The target was bacterial serine acetyltransferase.

Target sequence: MKLIDTINAYQAKDPSATSKLEVLLYPGLWATGYYRIAHFLYQNKLHFIARLISIWARFVTGIEIHPGAIIGERFVIDHGMGIVIGGTSIIGDDVLMYHNVTLGATKMNNDQRHPTIQSKVTIGAGALILGDIIVEEGATIAAGAIVLANVPQNKTVFGLYK

Starting nanobody, numbered sequentially along the chain: QVQLQESGGGSVQAGGSLKLSCAASGRTSRPYVMGWFRQAPGQDREFVATIRWNGNTYYADSVKGRFTISRDNAKNTGYLQMNSLKPEDTAVYYCAAIVRVGGDLSLLRLYWGQGTQVTVSS

All structures and binding outcomes described here were predicted by computation rather than measured.

## Variant 1: R109L

Relative to the starting design, R109L made the predicted interaction much stronger. The starting nanobody could not be placed reliably on the target, whereas the variant docked with Leu109 of CDR3 against target Thr106. A compact nonpolar side chain may suit the threonine's methyl group better than a long, charged arginine. This variant became the reference, the best design so far and the base for further edits.

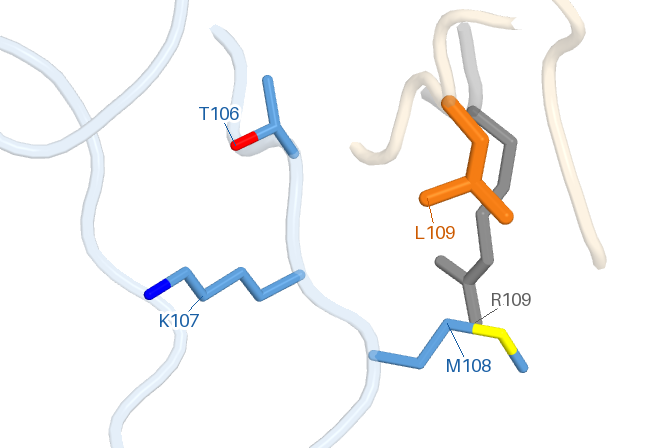
R109L near target Thr106, Lys107 and Met108, with the old side chain gray, the new one orange and target residues blue. These views use one predicted model apiece and draw its polar contacts as dashes; only those that persist from model to model count as bonds in the text.

## Variant 2: Y58F/L107D/L108F

The Y58F/L107D/L108F variant was predicted to bind far less strongly. In the reference, CDR2 Tyr58 lay against target Ala143 and Gly144. In CDR3, Leu107 covered the target loop from Ala105 to Met108, and Leu108 met target Leu130. The variant had no dependable pose, and no single edit could be blamed.

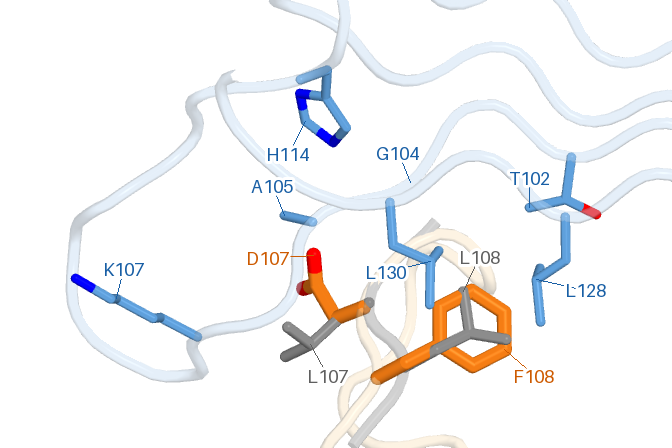
L108F and L107D beside target Ala105, Lys107 and Leu130.

## Variant 3: Y32K/R52H

Against the reference, Y32K/R52H lost heavily on predicted affinity. CDR1 Tyr32 had rested on target Leu128, while CDR2 Arg52 had hydrogen-bonded to the backbone of target Gly126 and Gly144. Disturbing either contact might explain why the variant's placement became uncertain.

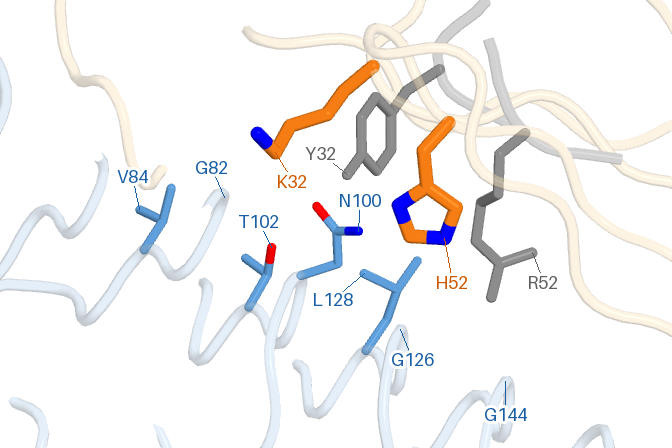
R52H and Y32K near target Gly126, Leu128 and Gly144.

## Variant 4: Y32K/L108F

Placed in the reference, Y32K/L108F appeared highly unfavorable to modelled binding. It put a charge where Tyr32 had met target Leu128 and a larger ring where Leu108 had met target Leu130. No reliable complex emerged to show which mattered.

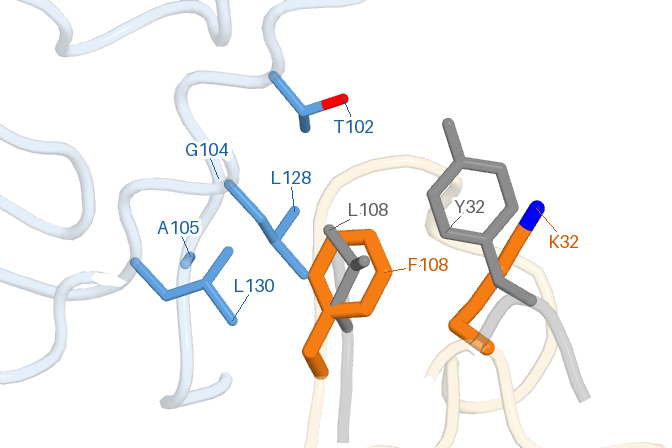
L108F and Y32K beside target Thr102, Leu128 and Leu130.

## Variant 5: R100D/L109D

As a result of R100D/L109D, predicted affinity fell sharply. CDR3 Arg100 had hydrogen-bonded to target Thr102, and Leu109 had leaned on target Thr106. Short, negatively charged aspartates probably supplied neither the reach of the first nor the nonpolar surface of the second, and the pose was no longer well defined.

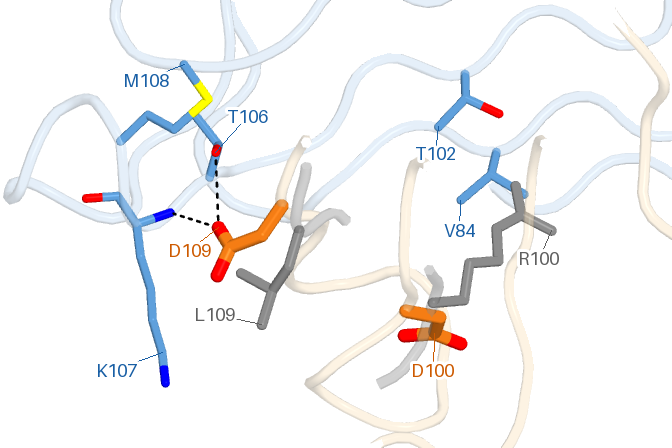
L109D and R100D near target Thr102 and Thr106.

## Variant 6: Y32G/L109D

Y32G/L109D made the computed interaction much weaker than that of the reference. Glycine removed the ring that had covered target Leu128, and aspartate replaced the leucine beside target Thr106. Losing nonpolar surface at either site could account for the lack of a settled pose.

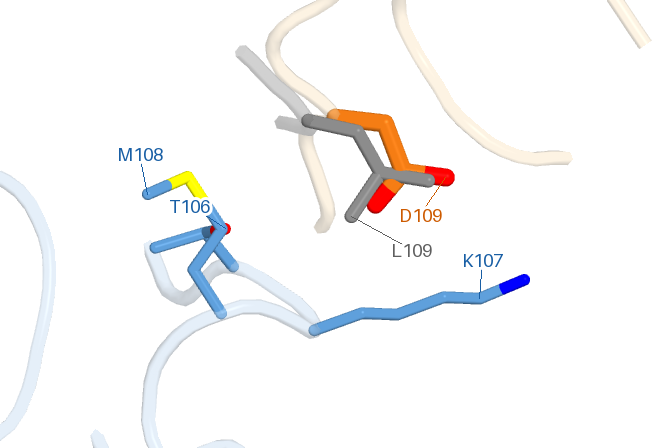
L109D beside target Thr106, Lys107 and Met108.

## Variant 7: L107D

The L107D variant was expected to bind far less strongly. Leu107 had nestled against target Ala105, Thr106, Lys107 and Met108, and this edit alone left the nanobody without a convincing placement. The likely reason was that aspartate offers little hydrophobic surface and is costly to withdraw from water. L107D could therefore have been enough to cause the loss in variant 2.

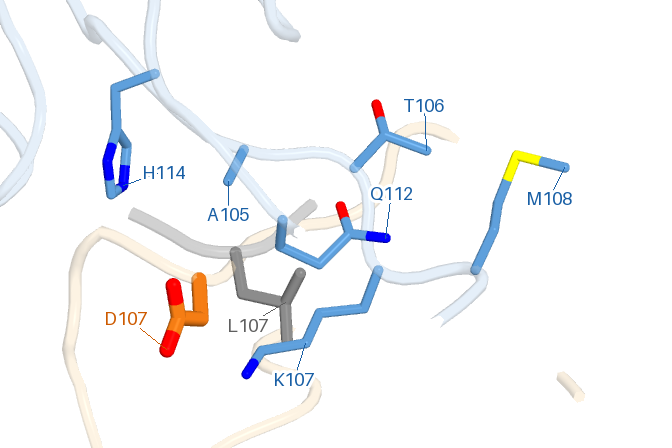
L107D with the target loop from Ala105 to Met108.

## Variant 8: V33D/Y58N

V33D/Y58N lost to the reference on computed affinity by a wide margin. CDR1 Val33 had only grazed target Leu128, while Tyr58 had covered target Ala143 and Gly144. The variant could not be docked with confidence, perhaps because it lacked that ring or because it brought a charge near the target leucine.

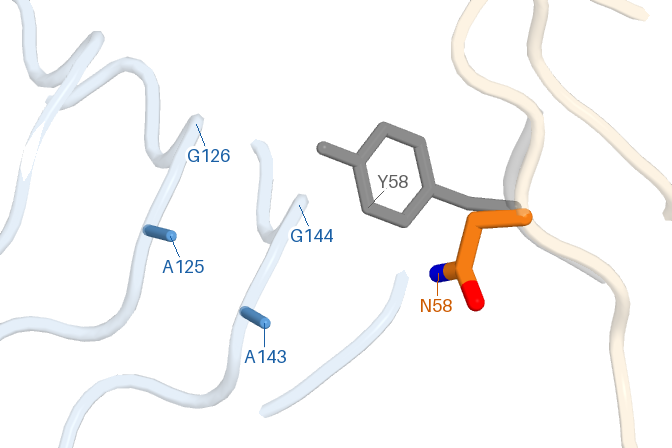
Y58N near target Ala143 and Gly144, with the variant laid onto the reference pose.

## Variant 9: R100Q/S106Y

In the predictions, R100Q/S106Y seemed strongly unfavorable to binding. Besides the bond from Arg100 to target Thr102, the reference had hydrogen bonds from CDR3 Ser106 to target His114 and, backbone to backbone, to target Ala105. A bulky tyrosine may have crowded this close pairing, but without a trustworthy pose or separate edits the cause stayed open.

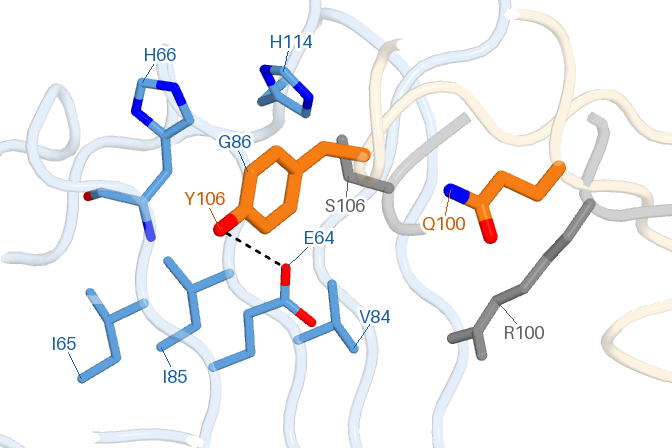
S106Y and R100Q near target Glu64, Val84 and His114.

## Variant 10: I98Y/L105Y/L108Y

With I98Y/L105Y/L108Y, modelled affinity decreased greatly. CDR3 residues Ile98, Leu105 and Leu108 had contacted target Ile146, Val84 and Leu130, respectively. Three tyrosines may have brought too much bulk or polarity to these aliphatic contacts, and no clear binding mode remained.

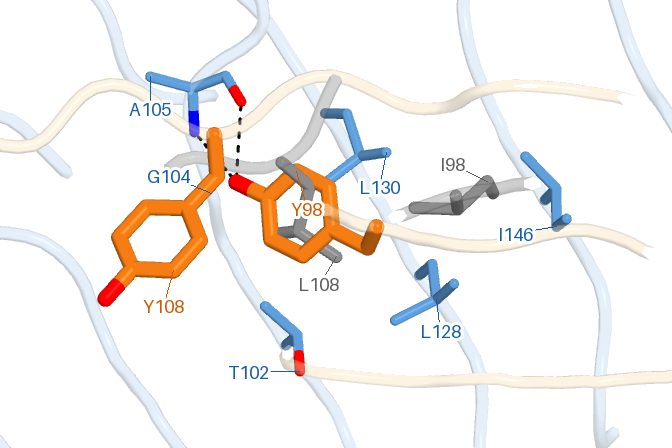
L108Y and I98Y beside target Leu128, Leu130 and Ile146.

## Variant 11: Y32K

Relative to the reference, Y32K alone made the predicted interaction much weaker. Exchanging the ring on target Leu128 for a flexible, charged chain left the pose unresolved, suggesting that this reference depended on Tyr32. The edit could also have accounted for the losses in variants 3 and 4. The reference still carried only R109L.

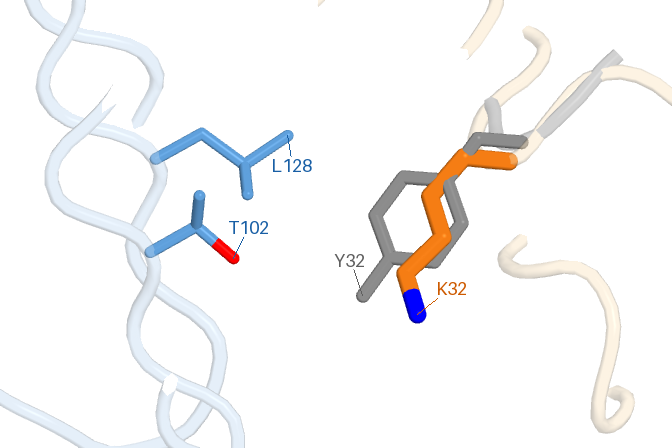
Y32K beside target Thr102 and Leu128.

## Variant 12: R52H/N56E/Y58F

The R52H/N56E/Y58F variant was predicted to bind more strongly. In CDR2, His52 gave up the arginine's bonds to the target backbone, instead hydrogen-bonding to target Asn100 and resting on Gly126. Glu56 bonded to target His99, where Asn56 had made no lasting contact. Phe58 stayed on target Ala143 and Gly144 and also reached Gly126.

Elsewhere, Tyr32 left target Leu128 and joined binder Trp53 in bonding to target Asn100, while Leu108 gained contact with target Thr102. The new polar network plausibly explained the improvement, though no edit could be credited alone. All three were carried into the new reference.

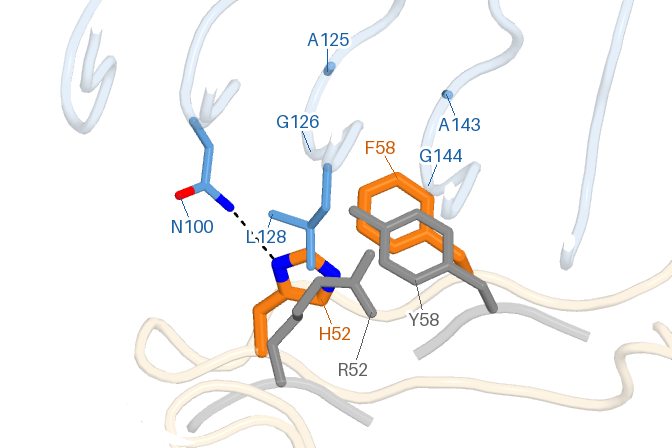
Y58F and R52H near target Asn100, Gly126, Ala143 and Gly144.

## Variant 13: E56R

Against the new reference, E56R lost heavily on predicted affinity. The hydrogen bond from Glu56 to target His99 disappeared, and Arg56 lay against target Asn100, which lost its bonds to binder Tyr32 and Trp53. Glutamate can accept a hydrogen bond from histidine, whereas the longer, positive arginine apparently intruded on the neighboring network.

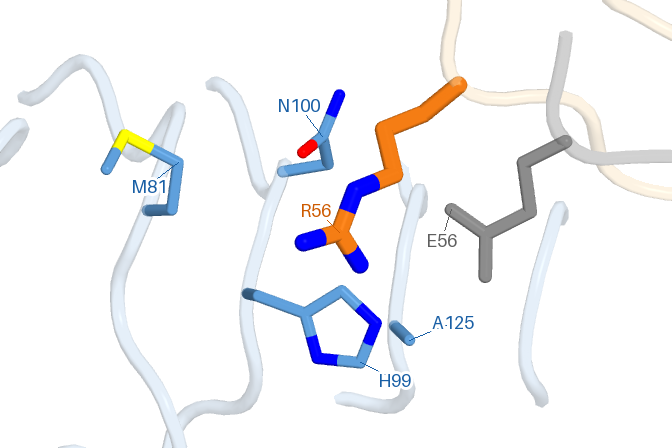
E56R beside target His99 and Asn100.

## Variant 14: F58L/S106T/L109R

Introduced into the reference, F58L/S106T/L109R appeared very unfavorable to computed binding. Leu58 touched target Ala125 in place of the Gly126, Ala143 and Gly144 patch. Thr106 kept the serine's hydrogen bonds and added contact with target Gly86. Arg109 found no steady partner, although Leu109 had by now only brushed target Thr106 and Met108.

Binder Tyr32 switched its hydrogen bond from target Asn100 to Thr102, and His52 also lost its bond to Asn100. In the framework, Phe47 left target Gly159, while Phe37 gained that residue and target Ile146. Removing the ring at 58 and reversing R109L were both plausible causes of the decline.

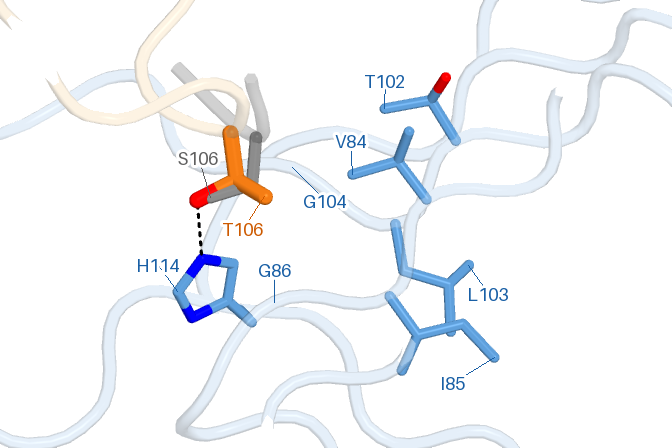
S106T near target Gly86, Gly104 and His114.

## Variant 15: Y32K/L108F

As a result of Y32K/L108F, predicted affinity increased. Lys32 gave up the tyrosine's bond to target Asn100 and only skimmed the surface around it. Phe108 kept the backbone bond to target Ala105 and the contacts with Thr102 and Leu130, adding Gly104. Binder Val33 settled onto target Leu128, and binder Arg100 and Asp104 formed salt bridges with target Glu64 and Arg51, respectively. Meanwhile, Leu105 left target Val84, and Ser106 lost its bond to target His114.

Both edits were kept. The same pair had been strongly unfavorable in variant 4, so its effect depended on the CDR2 edits made since. Perhaps those anchored the nanobody well enough to make Tyr32 dispensable.

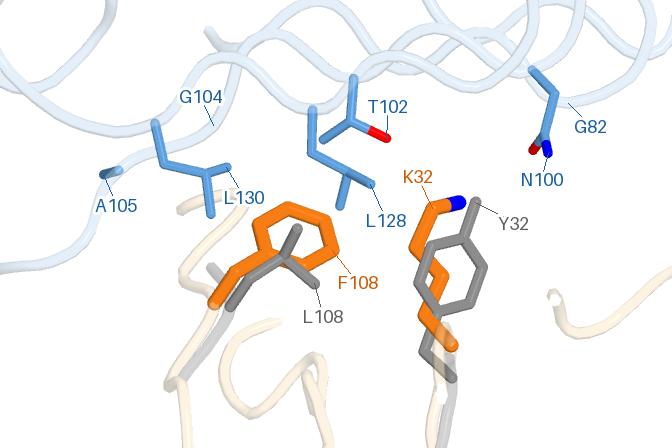
L108F and Y32K near target Asn100, Thr102, Gly104 and Leu130.

## The resulting design

Variant 15 was the best overall, with far better predicted binding than the start. It carried Y32K/R52H/N56E/Y58F/L108F/R109L.

Final sequence: QVQLQESGGGSVQAGGSLKLSCAASGRTSRPKVMGWFRQAPGQDREFVATIHWNGETFYADSVKGRFTISRDNAKNTGYLQMNSLKPEDTAVYYCAAIVRVGGDLSLFLLYWGQGTQVTVSS

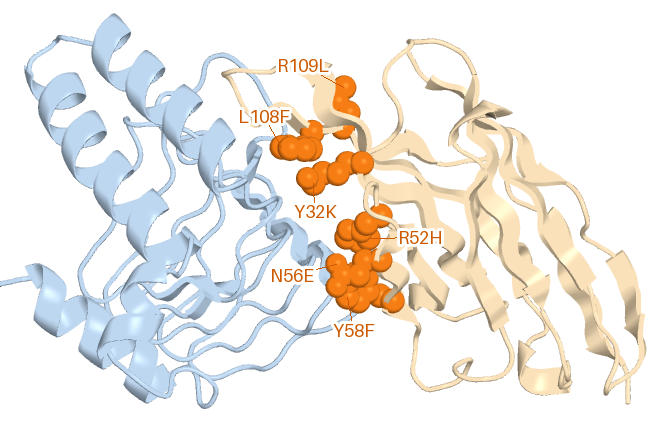
The whole final complex, with the target pale blue, the binder pale orange and side chains that differ from the start as orange spheres.

In CDR3, the predictions favored hydrophobic side chains around a backbone pairing of binder residues 106 and 108 with target Ala105. Leu107 lay along that target loop, Phe108 on target Leu130, and Ile98 on target Leu128 and Ile146, while Arg100 and Asp104 supplied complementary charges. Leucine was preferred to arginine at 109, although its fading contacts did not explain why.

In CDR2, they favored hydrogen-bonding side chains (His52, Trp53 and Glu56) facing target His99 and Asn100, and probably a flat aromatic ring at 58 over the target's alanines and glycines. Framework Phe37, Phe47 and Trp112 completed the interface at target Gly159 and Leu160.

The clearest things to avoid were aspartate at 107 and arginine at 56 or 109. Aspartate at 109 and added CDR3 tyrosines were also disfavored, but were tested only in combinations. Lysine at 32 was favored only in company with Phe108 and the remodelled CDR2.